Side-chain swaps in a minibinder against a DUF4442 domain-containing protein

The target was a bacterial DUF4442 domain-containing protein.

Target sequence: MDEPGIRGPLKIYRRLEGMPLGRWLFTRLICLRAPYFGSISPMFRHLEPGRAVVSMRKRRKVGNHIGTIHALAMGNLCELAAGLVMEASLPKGMRWIPRGMEIAYLARAETDVTATATLEHRRWSKAEDIPVDVRVEDSDGREVVRATITMYVSPGRRQA

Starting minibinder sequence: QSPREAAYLAVEATIEILQLLFDDHRRDLERRARPGLTAEVRRAQRRYRRQLRTFMRIKRAFERAGPGGSLALYQRLAIQLVALVADFS

Folding the sequences together gives this model.
């Protein structure tokens, strides 16, 4: 039985992770391909099937009377982590699209934060909705955000 | 796998991705130029050409060395690629 093929982002991450600044380089290359995620200046810490870890520095760059930048940045971070775990977990021939996100803001994010996205192992053969869980912790390990992203997965044009 | 082999593979993968990114950027600039060359488009084209020249020099050096290059060479090329990516916006 042939094993499912590894998708490009996981393959690239594995080649870069041992290189000096390799995780930084991987992050930059991803953000160049998907500029939407570059706005939060993420740092990809770890990528493997079923698990992705992404961090973001706390920054105060602009007058913050608008107050929503941190909430939007948290949502962006959760979506990025969820997308990465999908790219690490799905074989070639399966596609994914987000259907919705449930996000809870549990505490103020007063430090740099780290998002961990997790996905249960399963056989990838049919169209279905699956949950991706994301926990965001501050530098003290306190959970500041919890999210569940519903992902619709389906076979691509070619049957897997 | 040796540090030399790991460095070779990392540089190779980075060059492959950057080739795709430069191809995408070229096509985007061509689309933006169809109604006419604004000052913004001309500035973007000049920046693209400068960055592409730098990329092609790194790529050619990597190709000349091939898999038999030294670890020091691959490390130098990796540093140059990091600097190029940091400049790419």
């Amino acid at each position: 039985m042939d094993e499912p093929g590894i998708r490009g982002p996981l393959k690239i991450y594995r080649r870069l992770e041992g290189m000096p600044l390799g995780r930084w380089l991987f992050t930059r290359l991803i953000c160049l391909r998907a500029p939407y995620f570059g706005s939060i200046s993420p740092m990809f810490r770890h990528l493997e099937p079923g698990r992705a870890v992404v961090s973001m520095r706390k920054r105060r760059k602009v007058g913050n009377h608008i107050g929503t930048i941190h909430a939007l940045a948290m949502g962006n971070l959760c979506e990025l982590a969820a997308g990465l775990v999908m790219e690490a977990s799905l074989p070639k021939g399966m596609r994914w699209i987000p259907r919705g996100m449930e996000i809870a803001y549990l505490a103020r994010a007063e430090t740099d934060v780290t998002a961990t996205a997790t996905l249960e192992h399963r056989r990838w053969s049919k169209a279905e909705d699956i949950p991706v869980d994301v926990r965001v912790e501050d530098s003290d390990g306190r959970e500041v955000v919890r999210a569940t992203i519903t992902m619709y997965v389906s076979p691509g044009r070619r049957q897997a | 796998q040796s540090p030399r082999e790991a460095a070779y593979l990392a540089v190779e993968a980075t060059i492959e991705i950057l080739q795709l990114l430069f191809d995408d950027h070229r096509r985007d600039l061509e689309r933006r130029a169809r109604p006419g060359l604004t000052a913004e488009v001309r500035r973007a084209q000049r920046r693209y050409r400068r960055q592409l020249r730098t990329f092609m020099r790194i790529k050619r050096a990597f190709e000349r060395a091939g898999p038999g290059g030294s670890l020091a060479l691959y490390q130098r090329l990796a540093i140059q690629l990091v600097a190029l990516v940091a400049d790419f916006s």

The structures and binding effects described here were all inferred by computation, and none was observed in an experiment.

1. The first trial swapped binder Glu12 to Asp, and the predicted direction for binding was downward. This swap in helix 1 kept the negative charge but shortened the side chain by one methylene. Neither the starting design nor the variant could be placed reliably on the target, so there were no trustworthy contacts to explain the drop. The starting design remained the best design so far.

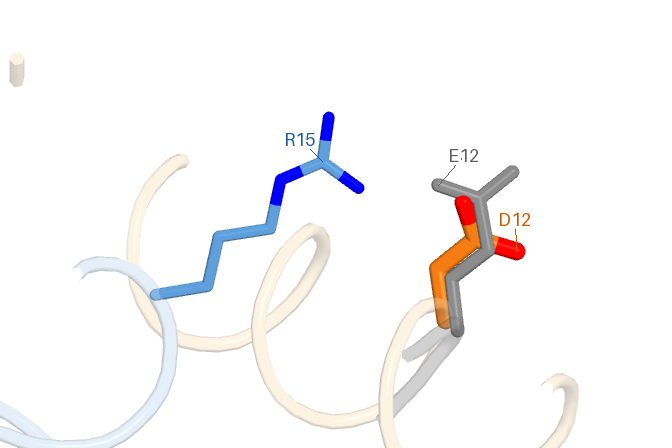
Binder Glu12 to Asp, with the old side chain in gray, the new one in orange and target Arg15 in blue. These views use one predicted model apiece and draw its polar contacts as dashes; the text goes by what most predictions agree on, which may be fewer bonds.

2. The predicted effect of swapping binder Val85 to Ile, judged against the starting design, was a reduction in binding. Both residues are hydrophobic and branched at the beta carbon, so this helix 3 position gained only a little bulk. The binder's placement was uncertain before and after, which left the cause unresolved. Val85 stayed.

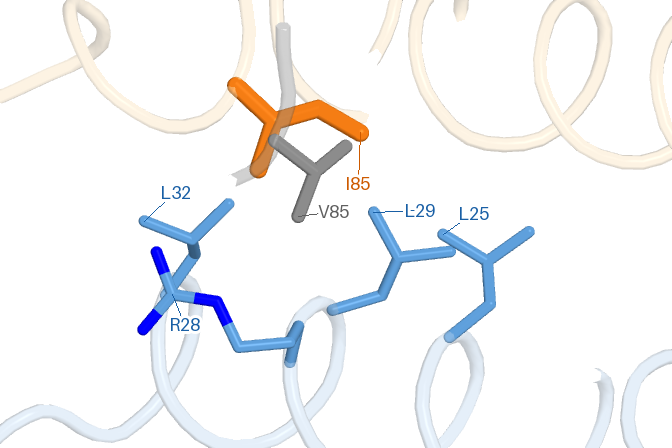
Binder Val85 to Ile, shown with target Leu25, Arg28, Leu29 and Leu32.

3. After the swap of Leu21 to Asp in helix 1, the binder was expected to hold the target more loosely than the starting design did. Again, neither version had a dependable binding geometry. Aspartate removes hydrophobic surface and is a poorer helix former than leucine, and either property might have mattered, but that was an inference from general chemistry alone. The swap was dropped.

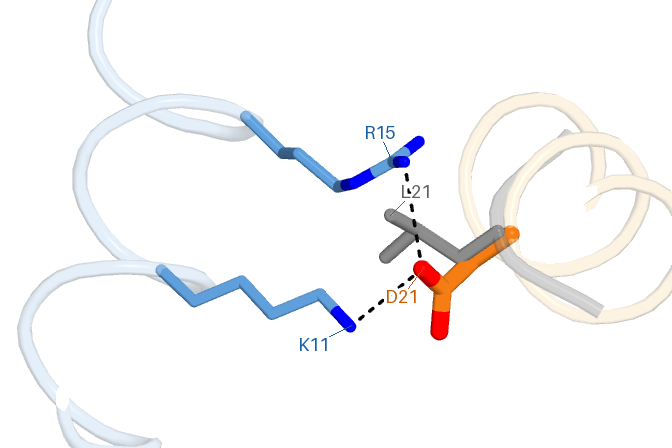
Binder Leu21 to Asp with target Lys11 and Arg15, the earlier binder superimposed on the variant's pose.

4. With binder Phe88 to Met, predicted binding improved greatly over the starting design. The phenylalanine version had no well-defined position on the target, whereas the variant did, with Met88 in helix 3 resting against target Leu32. Methionine is still hydrophobic, but it is slimmer and more flexible than a phenyl ring, so it may have fitted against that helical leucine more easily. This variant became the best design so far, and Met88 was carried forward.

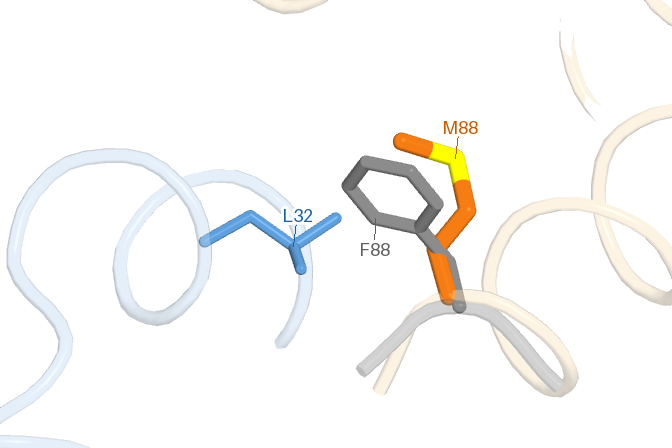
Binder Phe88 to Met, shown with target Leu32.

5. The variant with binder Leu20 to Ala was predicted to bind about as tightly as the best design so far. Leu20, in helix 1, had made no consistent contact with the target, and the alanine only grazed target Arg33. Elsewhere, binder Ala10 lost its packing against target Met19, with no evident net cost. The leucine side chain apparently contributed little to the interface, but removing it offered no clear gain, so Leu20 was kept.

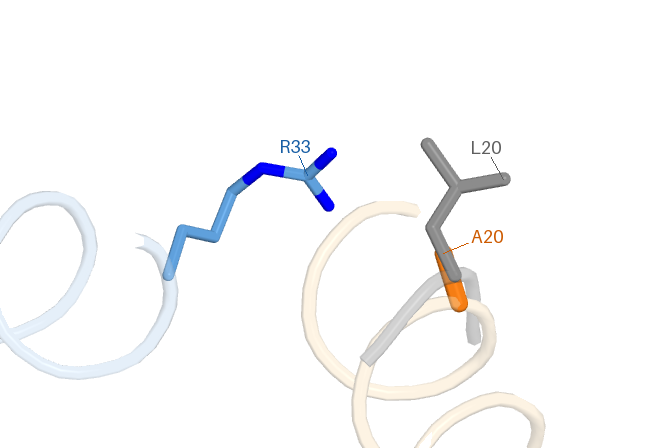
Binder Leu20 to Ala, shown with target Arg33.

6. For binder Glu12 to Phe, the computed direction of binding was steeply downward. In the best design so far, this helix 1 glutamate formed a salt bridge with target Arg15. Phenylalanine has no charge to offer the arginine, and the variant could no longer be positioned with confidence. Together with the earlier aspartate result, this suggested that both the charge and the reach of glutamate mattered, although aspartate had been tried in a design with no settled geometry. Glu12 stayed.

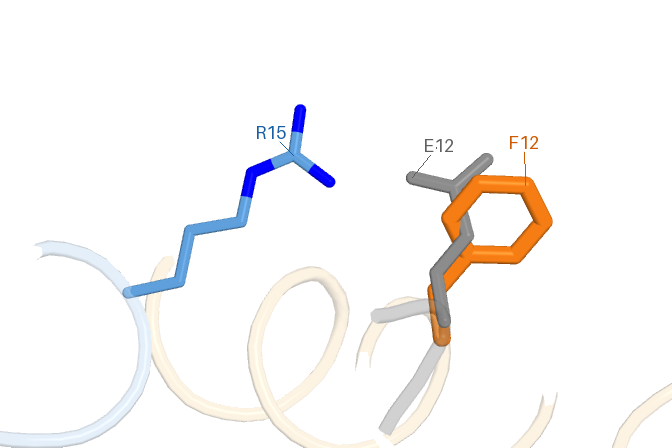
Binder Glu12 to Phe, shown with target Arg15.

7. The modelled effect of binder Leu18 to Phe was a large reduction in binding relative to the best design so far. Leu18, in helix 1, had packed against target Leu29, and with phenylalanine there the complex had no reliable arrangement. Since both side chains are hydrophobic, shape was the likelier problem: a broad, rigid ring may not have fitted where two leucines had met between helices. Leu18 was retained.

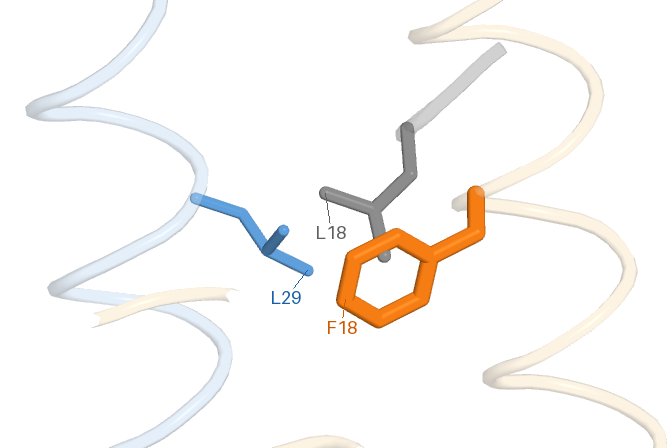
Binder Leu18 to Phe, shown with target Leu29.

8. After Ala78 to Val in helix 3, the binder was predicted to grip the target far more loosely than the best design so far. Alanine had only brushed target Met19, and the valine variant lost its defined placement altogether. Valine branches right next to the backbone and suits helices less well than alanine, so it may have added bulk in an awkward spot. The faint original contact did not by itself explain so large a drop. The swap was discarded.

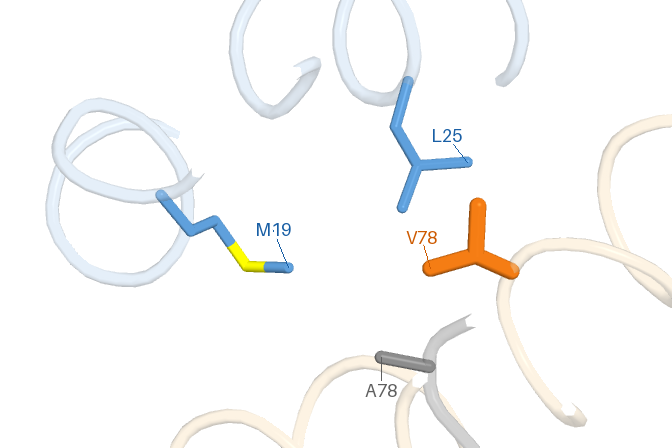
Binder Ala78 to Val with target Met19 and Leu25, the variant superimposed on the earlier design's pose.

9. With binder Leu9 to Glu, computed binding worsened. Leu9, in helix 1, had lain against target Arg15, while the glutamate made only glancing contact and formed no salt bridge. An acid beside an arginine can look attractive, but arginine also has a hydrocarbon stem and a flat face that nonpolar groups can cover. The swap probably gave up that packing without gaining a charge pair in return, and Leu9 stayed.

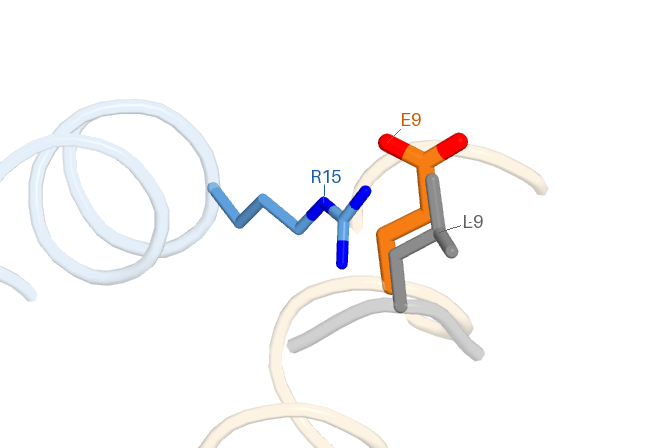
Binder Leu9 to Glu, shown with target Arg15.

10. The complex carrying binder Ile17 to Val was predicted to be tighter than that of the best design so far. This helix 1 position packed against target Ile12 and Leu29 both before and after, so the contact partners did not explain the gain. One possibility was that valine, a carbon smaller, kept the hydrophobic contact while letting the helices sit together more comfortably. The variant, now with Val17 and Met88, became the best design so far.

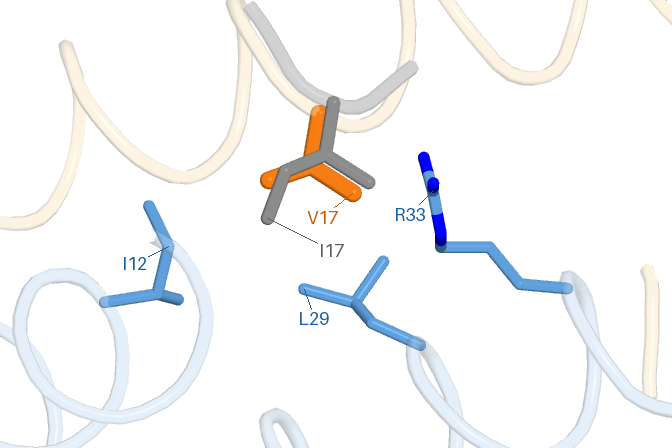
Binder Ile17 to Val, shown with target Ile12, Leu29 and Arg33.

11. Swapping binder Ala78 to Asp sent predicted binding sharply downward. In place of alanine's marginal contact with target Met19, the aspartate formed a salt bridge with target Arg28, but the binder sat differently on the target. A charge was plausibly unwelcome beside the nonpolar methionine, and the new ion pair apparently could not make up for leaving the earlier arrangement. A salt bridge has to be weighed against what happens to the rest of the interface. This swap was not kept.

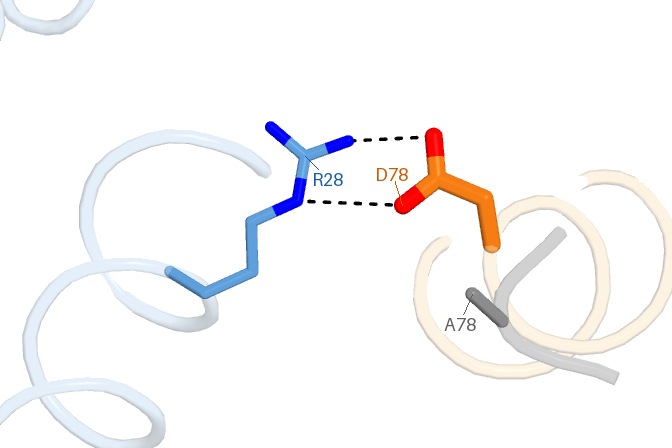
Binder Ala78 to Asp with target Arg28, the earlier binder superimposed on the variant's pose.

12. Judged against the best design so far, the expected effect of binder Thr14 to Met was a severe reduction in binding. Thr14, in helix 1, had nestled against target Leu25, whereas the methionine variant had no convincing docked position. Methionine would normally be a reasonable partner for leucine, so the likely trouble was its length in a space that a compact threonine already filled. Thr14 remained.

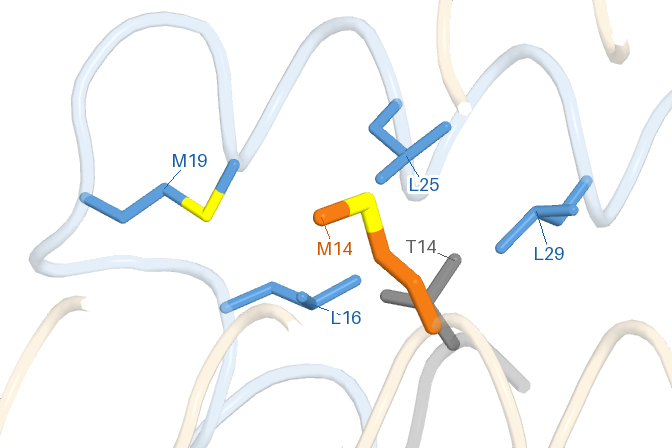
Binder Thr14 to Met, shown with target Leu16, Met19, Leu25 and Leu29.

13. After Val85 to Glu, the binder's modelled hold on the target was much looser than that of the best design so far. From helix 3, Val85 had packed against target Trp24, Leu25 and Arg28, and with glutamate no dependable complex emerged. Despite the arginine, this patch was largely nonpolar. Stripping water from a carboxylate next to tryptophan and leucine probably cost more than the nearby positive charge could repay. Val85 was kept.

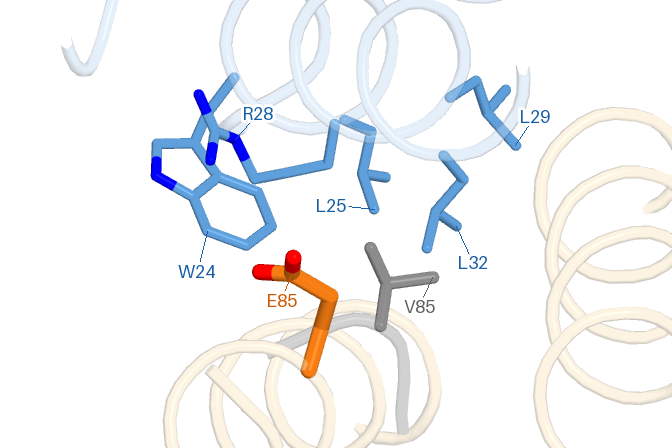
Binder Val85 to Glu, shown with target Trp24, Leu25, Arg28, Leu29 and Leu32.

14. With binder Ala78 to Tyr, predicted binding improved by a wide margin. Alanine had scarcely reached target Met19, but tyrosine packed against Met19 and Pro20 in the target's loop and Leu25 in the following helix. It also made a hydrogen bond to the backbone of Pro20. A long aromatic side chain with a polar tip seemed to suit this mix of nonpolar surface and accessible backbone, which the shorter valine and aspartate presumably could not span. Tyr78 joined Val17 and Met88 in the best design so far.

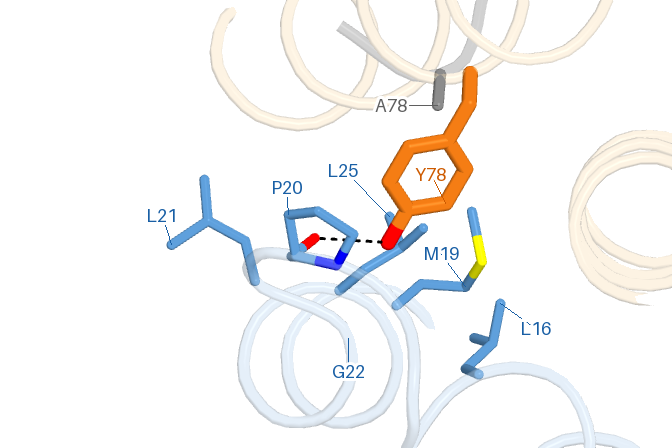
Binder Ala78 to Tyr, shown with target Leu16, Met19, Pro20, Leu21, Gly22 and Leu25.

15. The variant with binder Val85 to Trp was computed to bind far less tightly than the best design so far. Valine had still been seated against target Trp24, Leu25 and Arg28, and tryptophan left the binder's position uncertain. The indole was probably too large for the site. Isoleucine, glutamate and tryptophan are all bigger than valine and all fared worse, which was consistent with limited room here. Val85 stayed in place.

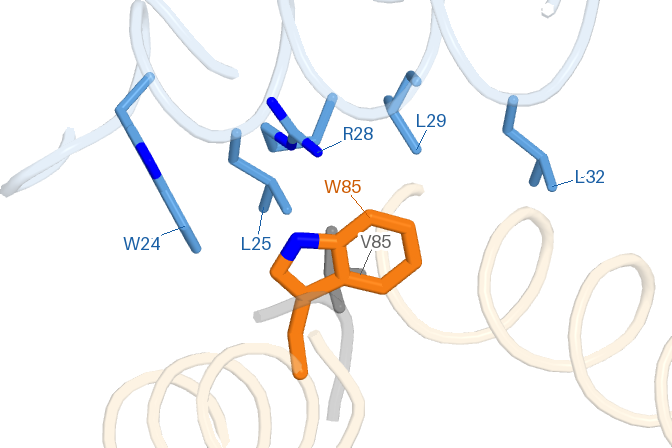
Binder Val85 to Trp, shown with target Trp24, Leu25, Arg28, Leu29 and Leu32.

16. For binder Tyr78 to Trp, predicted binding showed no clear shift in either direction. Tryptophan kept the packing against target Met19 and Leu25 and the hydrogen bond to the Pro20 backbone. It traded packing on Pro20 for contact with target Leu16 and Gly22, and binder Ala7 newly met target Met19. Both side chains combine an aromatic surface with a hydrogen bond donor, which may be why they performed alike. The added contacts brought no clear advantage, so Tyr78 was retained.

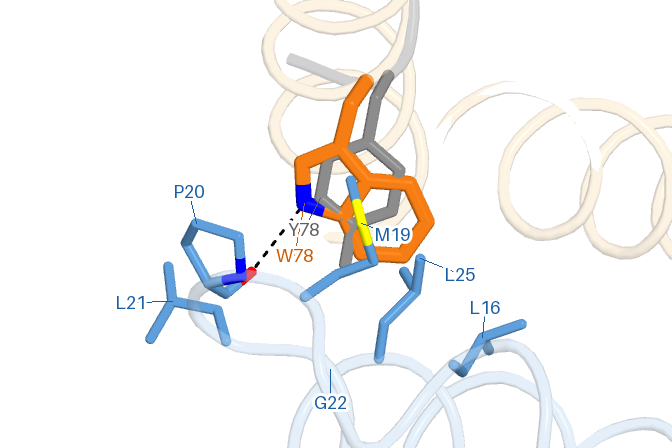
Binder Tyr78 to Trp, shown with target Leu16, Met19, Pro20, Leu21, Gly22 and Leu25.

The best design overall carried Ile17 to Val, Ala78 to Tyr and Phe88 to Met. It was predicted to bind far better than the starting design, and its interface was modelled with confidence.

Final sequence: QSPREAAYLAVEATIEVLQLLFDDHRRDLERRARPGLTAEVRRAQRRYRRQLRTFMRIKRAFERAGPGGSLALYQRLYIQLVALVADMS

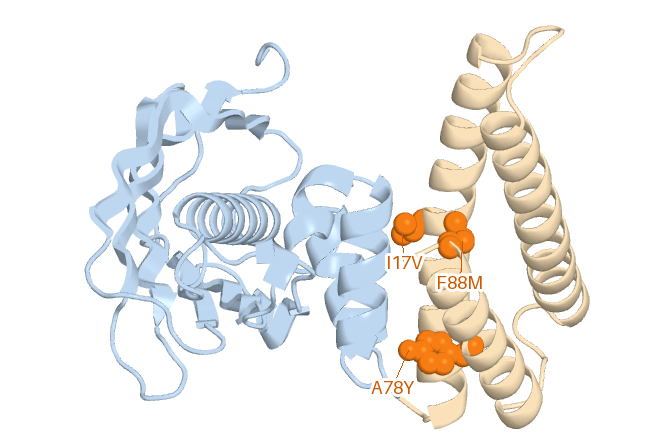
The whole final complex, with the target in pale blue, the binder in pale orange and binder side chains Val17, Tyr78 and Met88 as orange spheres.

Against this target, the predictions favored a mostly hydrophobic face built from binder helices 1 and 3. On helix 1, target Arg15 was best served by Glu12 for the salt bridge and Leu9 for packing, with binder Ala13 alongside. The rest of that face favored modest side chains: Val17 against target Ile12 and Leu29, Leu18 against Leu29, Leu21 against Leu32 and Arg33, and a compact threonine at binder position 14. Binder Ala10 packed against target Met19.

On helix 3, the predictions favored an aromatic hydrogen bond donor, Tyr or Trp, at position 78 to reach the target's loop at Met19 and Pro20. They also favored a small valine at 85 against target Trp24, Leu25 and Arg28, and a flexible methionine at 88 against target Leu32. Binder Val82 and Ala86 contacted target Trp24, but like Ala10 and Ala13 they were never varied, so their preferences remained unknown.

The binder choices that the predictions argued against were acids at 9, 21, 78 or 85, a shorter acid at 12, valine at 78, extra bulk at 14, 17 or 85, and phenylalanine at 12, 18 or 88. Among the positions tried, a large ring helped predicted binding only at 78, where it could reach the target's loop.